Designing a Minibinder for the Regulatory Protein GemA

The target is GemA from a Rhodospirillales bacterium, possibly a single domain of it: MQRNKLIAKIKVGAKNIRLVDDDYRDFLALHGGGKRSCKDMTDDQLKKVAAALDTKGAYPDVNQGGTGDDRPTDAQRRKLAALARDRDWDGLTDDRLIAFVKRTTGVEAMRFLTRAAMSDVITGLERWNGGAS

The starting binder has 69 residues: SLADMSFEELRAFFASPEKAPARDALKRYLLENPEPGELPLAENPSAEDFLEVLLDRRMRYRREQRRRQ

Predicted starting complex, target first:
């Protein structure tokens, strides 16, 4: 993966799990060889940071081609993240969202959601956020 | 205290040979007091292993504080 794409991936991932700035900097330092900025890292350090973000659920499992054509779309992920933020939740990694996903679909983790299951989660959370009850 | 230390200070603390008893005590505490979704610490945890657990707990704590407001 090209360096600039890898840095962008890291910034997107940190935003997806809503790391506040000092948690972001400490996360970078922890996984990126003590560096507090992506620009100071080697490509290998950047790969380690991205992999670590992935383990925290920063990159929902999306297959836009090849295997897994039934995976959620990027638009679905952005919509669900927005609905979680409307509840003041920490986006796609929030434990309350994960519990809601399990209750709604029976799926144990975000990475196992299909496109159809994600649609059910989005619909359920929309009703909860915007319902009269 | 550990709560007031920067990550660089914590890394130096955990890397220091004279702090081994404190690391052993912390390892025992974390194994006896797991939080949901945490993996068990390695048998010989590195400074980074400790820092990862501590950072994860801080991130989770901050999420909990926002929820309770």
């Amino acid at each position: 993966m090209q360096r600039n794409k890898l840095i962008a991936k890291i910034k997107v991932g940190a935003k997806n799990i809503r790391l506040v700035d000092d948690d972001y900097r400490d996360f970078l330092a922890l996984h990126g060889g003590g560096k507090r900025s992506c620009k100071d890292m080697t490509d290998d350090q950047l790969k380690k940071v991205a992999a670590a973000l992935d383990t925290k659920g920063a990159y929902p499992d999306v297959n836009q081609g090849g295997t897994g054509d039934d995976r959620p779309t990027d638009a679905q992920r952005r919509k669900l993240a927005a609905l979680a933020r409307d509840r003041d939740w920490d986006g796609l990694t929030d434990d309350r969202l994960i519990a809601f996903v399990k209750r709604t679909t029976g799926v144990e983790a975000m990475r196992f959601l299909t496109r159809a299951a994600m649609s059910d989660v989005i619909t359920g959370l929309e009703r909860w956020n915007g319902g009269a009850s | 205290s550990l709560a007031d230390m920067s990550f660089e200070e914590l890394r130096a603390f955990f890397a220091s040979p004279e702090k081994a008893p404190a690391r052993d005590a912390l390892k025992r505490y974390l194994l006896e007091n797991p939080e949901p979704g945490e993996l068990p610490l390695a048998e010989n945890p590195s400074a980074e292993d400790f820092l990862e657990v501590l950072l994860d707990r801080r991130m989770r704590y901050r999420r909990e504080q926002r929820r309770r407001q």

The site centers on a target helix carrying acidic Asp22, Asp23 and Asp26 beside nonpolar Phe27 and Leu30, with Lys56 and Asp90 nearby. The binder meets it mainly through helix 3, with help from helix 1. Every structure here is modeled, and every verdict on binding is a prediction from those models, not a measurement.

Problem 1. The starting design is our current lead. Its Glu52 touches target Leu30 and His31 and pairs with Lys56, Arg58 forms salt bridges with Asp23 and Asp26, and Arg63 with Asp90. Where should Glu52Gln, Arg58Met and Arg63Trp together rank in predicted binding?

Solution. Far below the lead. No reliable bound arrangement emerges. Each substitution removes a charge that had a partner, a likely cost, though we cannot divide the blame.

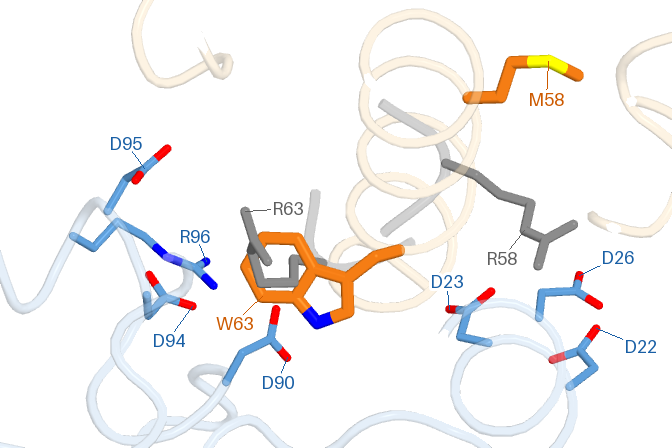
Arg63Trp and Arg58Met overlaid on the earlier pose near target Asp23, Asp26 and Asp90, with old side chains gray, new ones orange and target residues blue. Each close-up shows one of several predicted models, with close polar atoms joined by dashes; the text goes by what most predictions agree on, which may be fewer bonds.

Problem 2. Binder Asp56, on helix 3, forms a salt bridge with target Lys56. Is Asp56Asn expected to hold the target more tightly?

Solution. Seemingly not; the predicted grip stays similar, and the lead stands. Asn56 hydrogen-bonds to the same lysine, perhaps compensating for the bridge. The binder shifts, bringing Met59 against target Phe27 but breaking the Glu52 salt bridge.

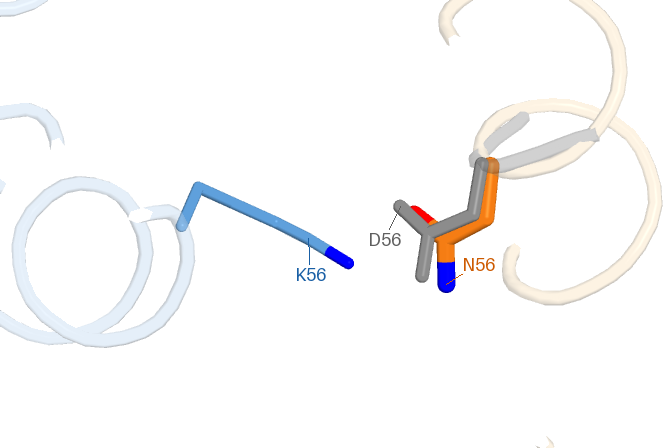
Asp56Asn beside target Lys56.

Problem 3. Binder Met59, on helix 3, rests against target Leu19 and Asp23. Is Met59Lys a predicted gain, loss or neutral change?

Solution. A loss. Lys59 keeps those contacts, pairs with Asp90 and hydrogen-bonds to the Ile17 backbone. But the binder moves, pulling Leu55 off target Asp23 and Phe27, and Arg62 out of its bridge with Asp22. The new bonds apparently cost more than they return.

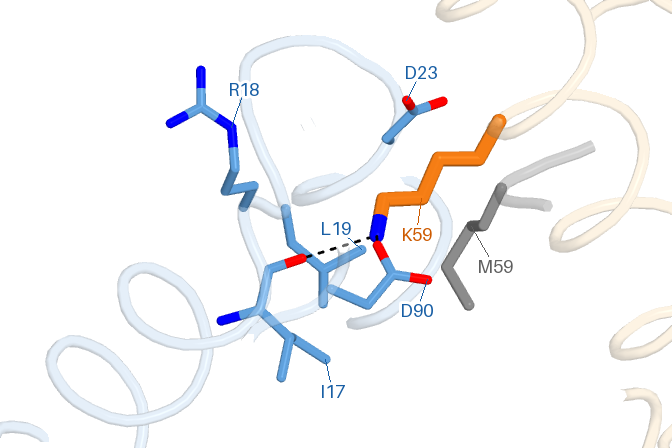
Met59Lys among target Ile17, Leu19, Asp23 and Asp90.

Problem 4. Binder Asp56 and Met59 make the contacts just described, while neighboring Arg60 has no consistent partner. How should Asp56Asn, Met59Gln and Arg60Gly rank against the lead?

Solution. Far lower in predicted binding, with no dependable pose. Asp56Asn alone was neutral, so suspicion falls on the others: glutamine is more polar than methionine, and glycine tends to destabilize helices.

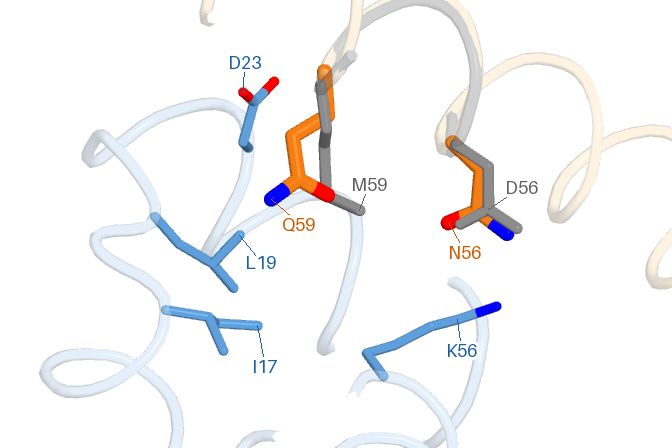
Met59Gln and Asp56Asn overlaid on the earlier pose near target Leu19, Asp23 and Lys56.

Problem 5. Along helix 3, binder Arg58 pairs with target Asp23 and Asp26, Arg62 with Asp22 and Asp23, and Arg66 with Asp90. Do Arg58Glu, Arg62Tyr and Arg66Thr tighten the modeled grip?

Solution. Seemingly not; it loosens greatly, and the binder cannot be placed with confidence. Stripping positive charge and offering glutamate to an acidic surface probably turns attraction into repulsion.

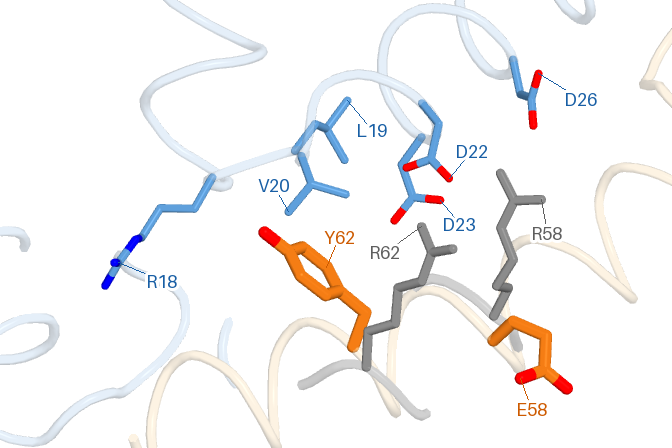
Arg62Tyr and Arg58Glu overlaid on the earlier pose by target Asp22, Asp23 and Asp26.

Problem 6. Binder Phe7, on helix 1, lies against target Asp26 and Leu30, while Arg62 and Arg66 pair with aspartates. Do Phe7Leu, Arg62Glu and Arg66Glu amount to gain, loss or neither?

Solution. A large predicted loss, with no trustworthy pose. The charge reversals would face like charges, although the smaller side chain at position 7 may also contribute.

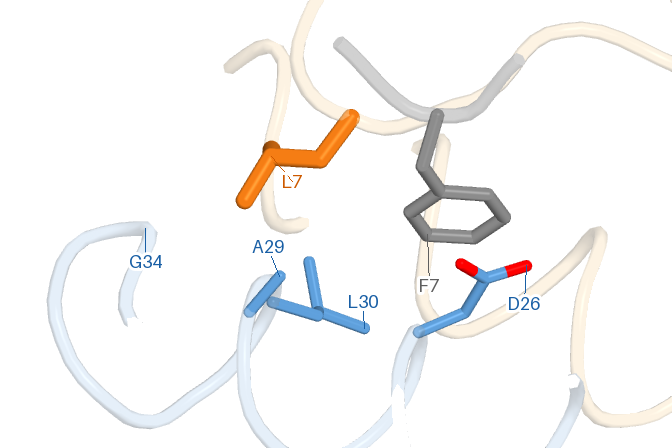
Phe7Leu overlaid on the earlier pose near target Asp26, Ala29 and Leu30.

Problem 7. Binder Arg11, on helix 1, hydrogen-bonds to the backbone of target Ala29. On helix 3, Glu48 touches Leu30, and Leu55 lies against Asp23, Asp26 and Phe27. Where should Arg11Tyr, Glu48Gln and Leu55Phe rank?

Solution. Above the lead in predicted binding, so all three carry forward. Tyr11 lies on the target's Gly33 and Gly34 loop, Gln48 hydrogen-bonds to the Leu30 backbone, and Phe55 covers Asp26, Phe27 and Leu30. The binder resettles: Arg62 now pairs with Asp26 and Arg66 with Asp23, while the bridges to target Lys56 and from Arg58 to Asp23 lapse. Flat rings plausibly suit the exposed glycine backbone and the nonpolar patch, but no substitution can claim the credit alone.

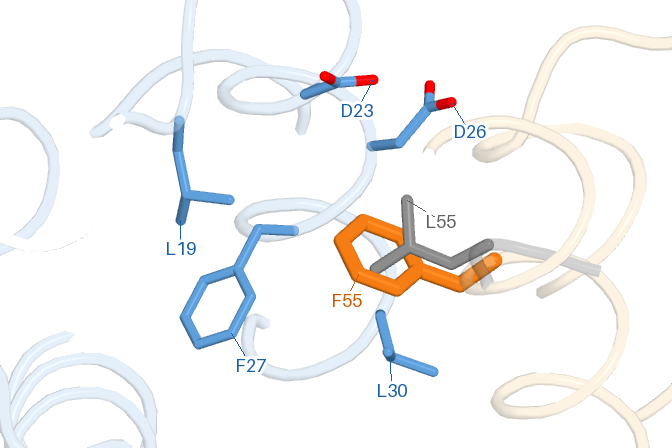
Leu55Phe near target Asp26, Phe27 and Leu30, with the old binder overlaid on the new pose.

Problem 8. In the new lead, binder Phe55 covers that patch, Asp56 has no regular partner, and Arg58 only grazes target Asp23 and Asp26. Are Phe55Trp, Asp56Tyr and Arg58Tyr expected to bind more tightly?

Solution. Seemingly not; the predicted grip is far looser, and no convincing pose appears. So many bulky rings may crowd the helix off the target.

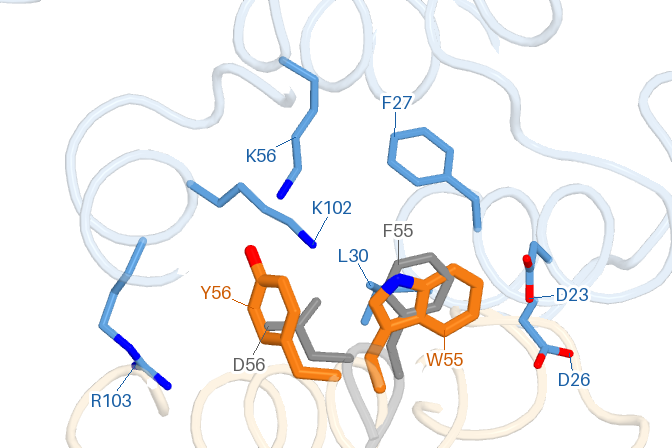
Phe55Trp and Asp56Tyr overlaid on the earlier pose near target Phe27, Leu30 and Lys56.

Problem 9. Binder Asp56 now lacks its former salt bridge with target Lys56. In this setting, is Asp56Asn a gain, a loss or neutral?

Solution. A predicted gain, and it joins the current lead. Asn56 settles against target Asp95, binder Arg60 pairs with that aspartate, and Leu39 reaches Ala99, although Glu8 comes near like-charged Asp26. Removing a negative charge probably eases the approach to Asp95. In step 2 the same substitution had a salt bridge to give up, which may explain the different answer.

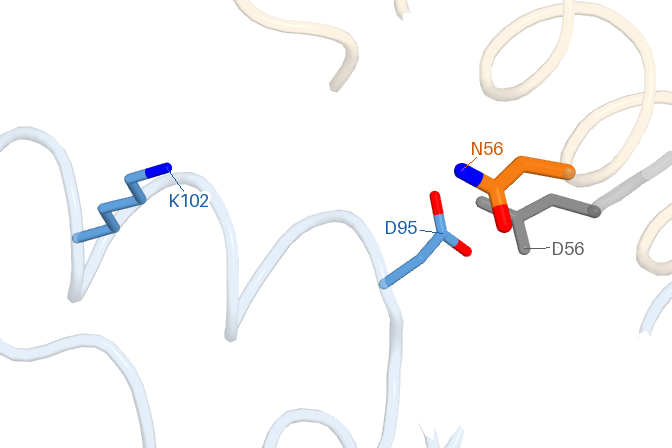
Asp56Asn near target Asp95 and Lys102.

Problem 10. Binder Leu39, in a loop, touches target Ala99 and Arg103, and Phe55 covers the nonpolar patch. Arg63 pairs with Asp90 and hydrogen-bonds to the Ile17 and Arg18 backbone. How should Leu39Val, Phe55Ile and Arg63Ser rank?

Solution. Far below the lead in predicted binding. Val39 and Ser63 make no lasting contact, Ile55 misses Phe27, and a shift takes Tyr11 off the glycines. The smaller side chains seem to lack the necessary reach.

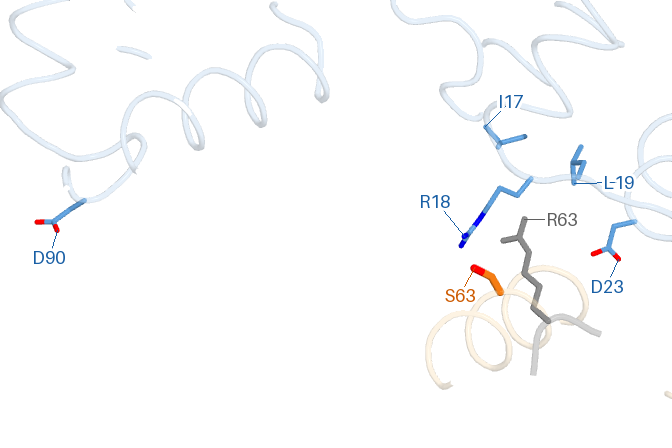
Arg63Ser near target Ile17, Arg18 and Asp90.

Problem 11. Binder Glu38, in the same loop, just brushes target Arg96. Does Glu38Arg strengthen the modeled hold?

Solution. Seemingly not; it weakens sharply. Arg38 hydrogen-bonds to the Asp86 backbone, but the binder shifts, Leu39 leaves Ala99 and Arg103, and Asn56 leaves Asp95. A positive charge may sit poorly among the target's nearby arginines.

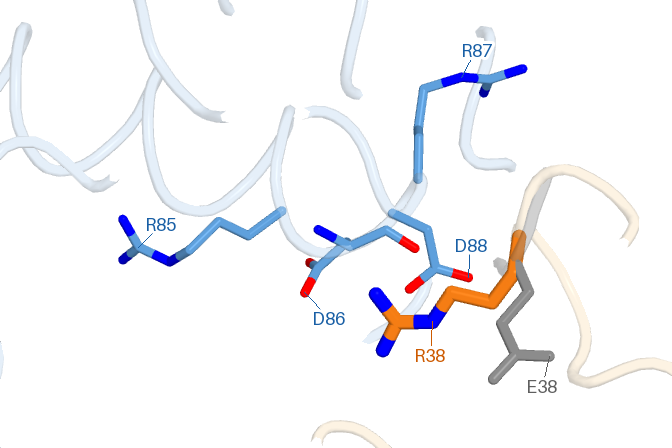
Glu38Arg near target Arg85, Asp86 and Arg87, with the old binder overlaid on the new pose.

Problem 12. Binder Tyr11 lies on target Gly33 and Gly34, Gln48 bonds to the Leu30 backbone, and Arg58 skims Asp23 and Asp26. Do Tyr11Pro, Gln48Glu and Arg58Lys bring gain, loss or no change?

Solution. A large predicted loss. Lys58 pairs with Asp26, but Pro11 hardly reaches Ala29 and Glu48 has no steady partner. Proline may disturb helix 1, and glutamate lacks the amide that can donate a hydrogen bond to backbone.

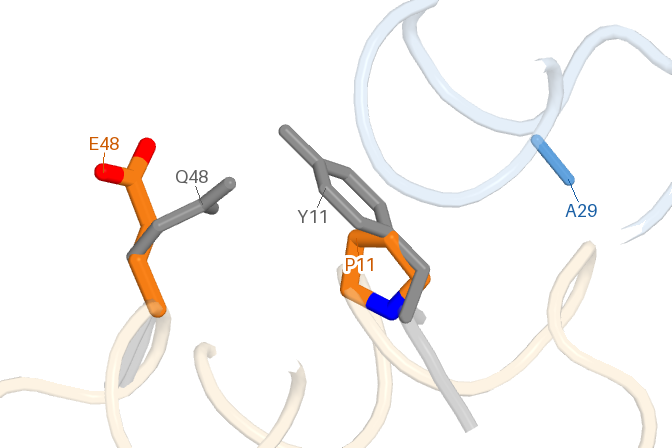
Tyr11Pro and Gln48Glu with target Ala29, the old binder overlaid on the new pose.

Problem 13. Binder Glu52 touches target Leu30 and again pairs with Lys56. Arg62 bridges to Asp23 and Asp26, and Arg66 to Asp23. Where should Glu52Ala, Arg62Tyr and Arg66Val rank?

Solution. Far beneath the lead in predicted binding, with the pose left uncertain. None of the replacements can form a salt bridge, which probably leaves the acidic helix poorly matched.

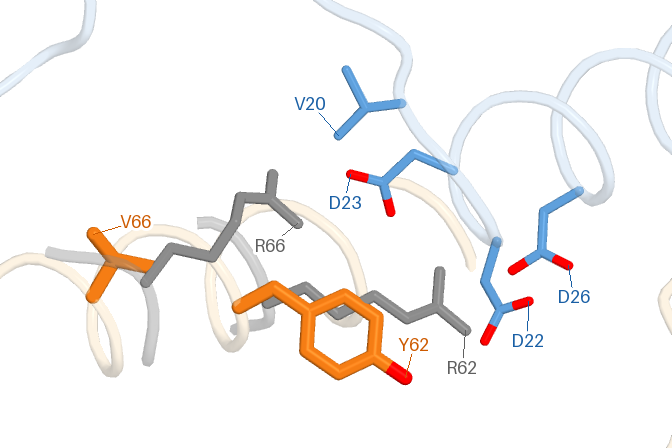
Arg62Tyr and Arg66Val overlaid on the earlier pose by target Asp22, Asp23 and Asp26.

Problem 14. Binder Tyr11 covers the target glycines, Pro40 in the loop grazes Arg103, and Met59 rests on Asp23. Are Tyr11Phe, Pro40Arg and Met59Ser expected to hold more tightly?

Solution. Seemingly not; the predicted grip loosens. Phe11 keeps the glycines and adds Leu30, and Ser59 hydrogen-bonds to Asp23, but Arg40 finds no stable partner. Binder Leu39 loses Arg103, and Arg60 loses Asp95. Since the ring contact survives, the altered loop or shortened residue 59 seems the likelier cause.

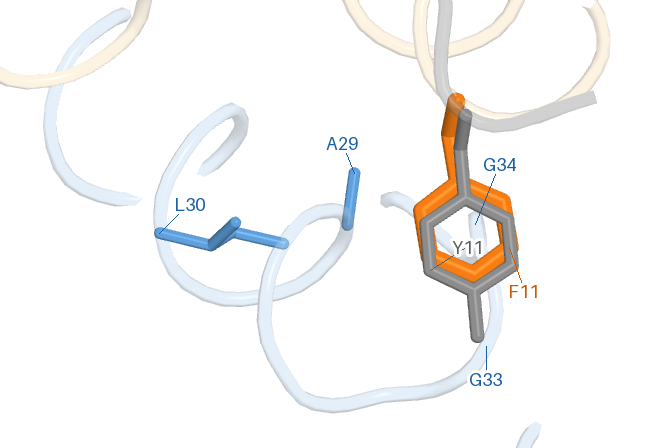
Tyr11Phe beside target Leu30, Gly33 and Gly34.

Problem 15. Binder Gln48 bonds to the target's Leu30 backbone, Arg62 pairs with Asp23 and Asp26, and Arg67, near the end of helix 3, with Asp88. Are Gln48Tyr, Arg62Asn and Arg67Lys together a gain, a loss or neutral?

Solution. A large predicted loss. Tyr48 leans on Leu30, Asn62 hydrogen-bonds only to Asp23, and Lys67 holds nothing consistently. Binder Arg63 also loses its Asp90 bridge. The weakened network of charge pairs is a likely explanation.

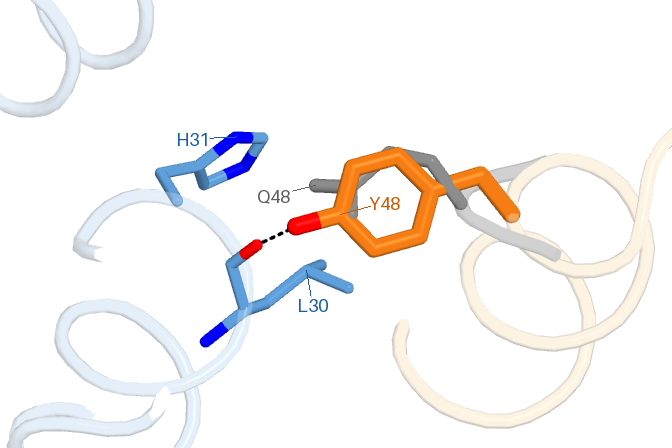
Gln48Tyr beside target Leu30 and His31.

Problem 16. Binder Leu39 touches target Ala99 and Arg103, Glu52 reaches Leu30 and Lys56, and Arg63 holds Asp90 and the Ile17 and Arg18 backbone. How should Leu39Ile, Glu52Asp and Arg63Leu rank?

Solution. Far below the lead in predicted binding, without a credible pose. Leucine cannot supply arginine's polar bonds, though the two subtler changes in shape and length may matter too.

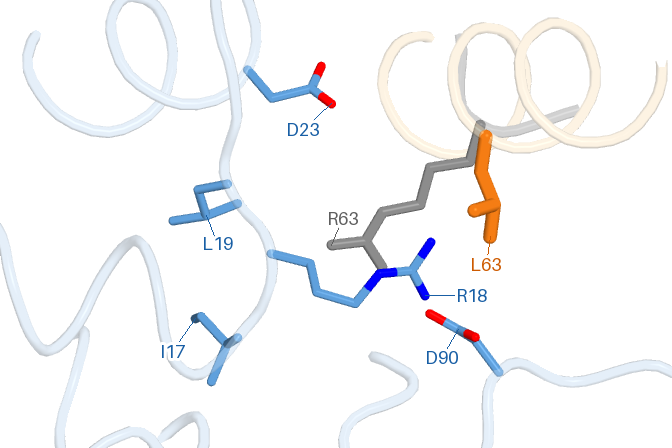
Arg63Leu overlaid on the earlier pose near target Ile17, Arg18 and Asp90.

Problem 17. Binder Phe7 still lies against target Asp26 and Leu30. Does Phe7Val alone give a tighter modeled grip?

Solution. Seemingly not; it is far looser. Val7 touches both residues and Ala29 too, so the contacts do not explain the drop. Perhaps the larger ring fills the space better or supports the binder's own fold.

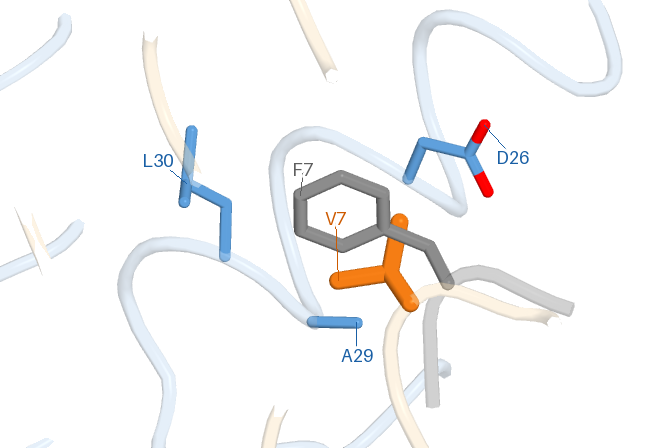
Phe7Val beside target Asp26, Ala29 and Leu30.

Problem 18. Binder Arg62 rests on target Asp22 and forms salt bridges with Asp23 and Asp26. Is Arg62Gln alone a gain, a loss or neutral?

Solution. A large predicted loss, with no reliable placement on the target. Glutamine is polar but shorter and uncharged, so arginine's charge and reach appear essential here. This fits the poor showing of every variant that replaced Arg62.

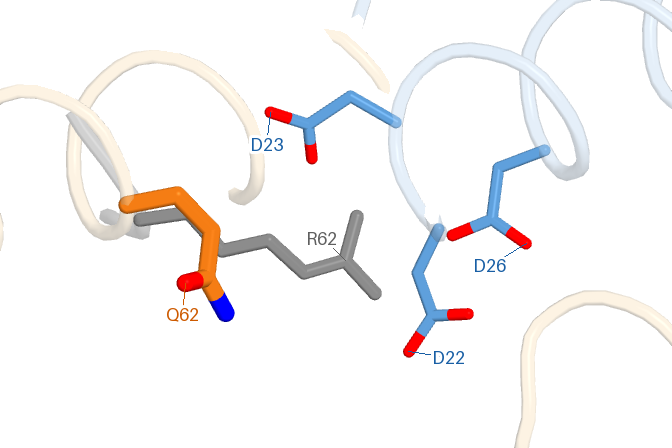
Arg62Gln with target Asp22, Asp23 and Asp26.

The best design is the lead from step 9, carrying Arg11Tyr, Glu48Gln, Leu55Phe and Asp56Asn. It is predicted to bind far better than the start, with a confidently modeled interface: SLADMSFEELYAFFASPEKAPARDALKRYLLENPEPGELPLAENPSAQDFLEVLFNRRMRYRREQRRRQ

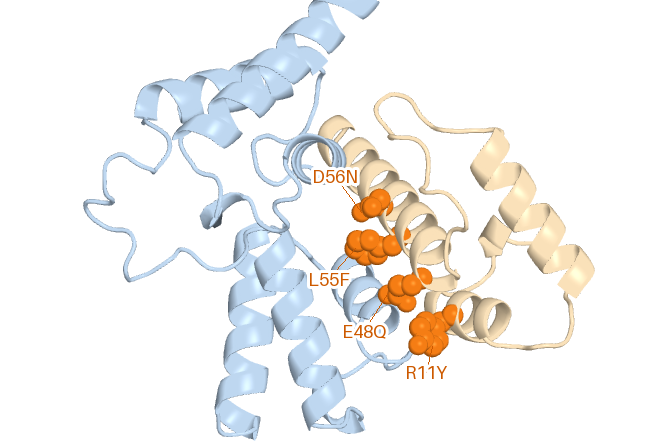
The whole final complex, with the target pale blue, the binder pale orange and side chains that differ from the start as orange spheres.

What does GemA want from a binder? The predictions favor arginine at binder position 62, facing the target's acidic helix, and phenylalanine at 7, against Asp26 and Leu30. They favor neutral asparagine at 56 once it can approach Asp95, and methionine over lysine at 59. Single substitutions support each of these.

Combined substitutions give weaker evidence for the rest: phenylalanine at 55 over target Phe27 and Leu30, an aromatic ring at 11 over the glycine loop, glutamine at 48 for the Leu30 backbone, glutamate at 52 for Lys56, and leucine at 39 for Ala99 and Arg103. Arginines at 60, 63, 66 and 67 supply partners for target Asp95, Asp90, Asp23 and Asp88, respectively.

The predictions disfavor neutralizing or reversing the charges that face those aspartates, placing arginine at 38, shrinking the packing side chains, crowding helix 3 with large rings, and introducing glycine or proline into the contact helices.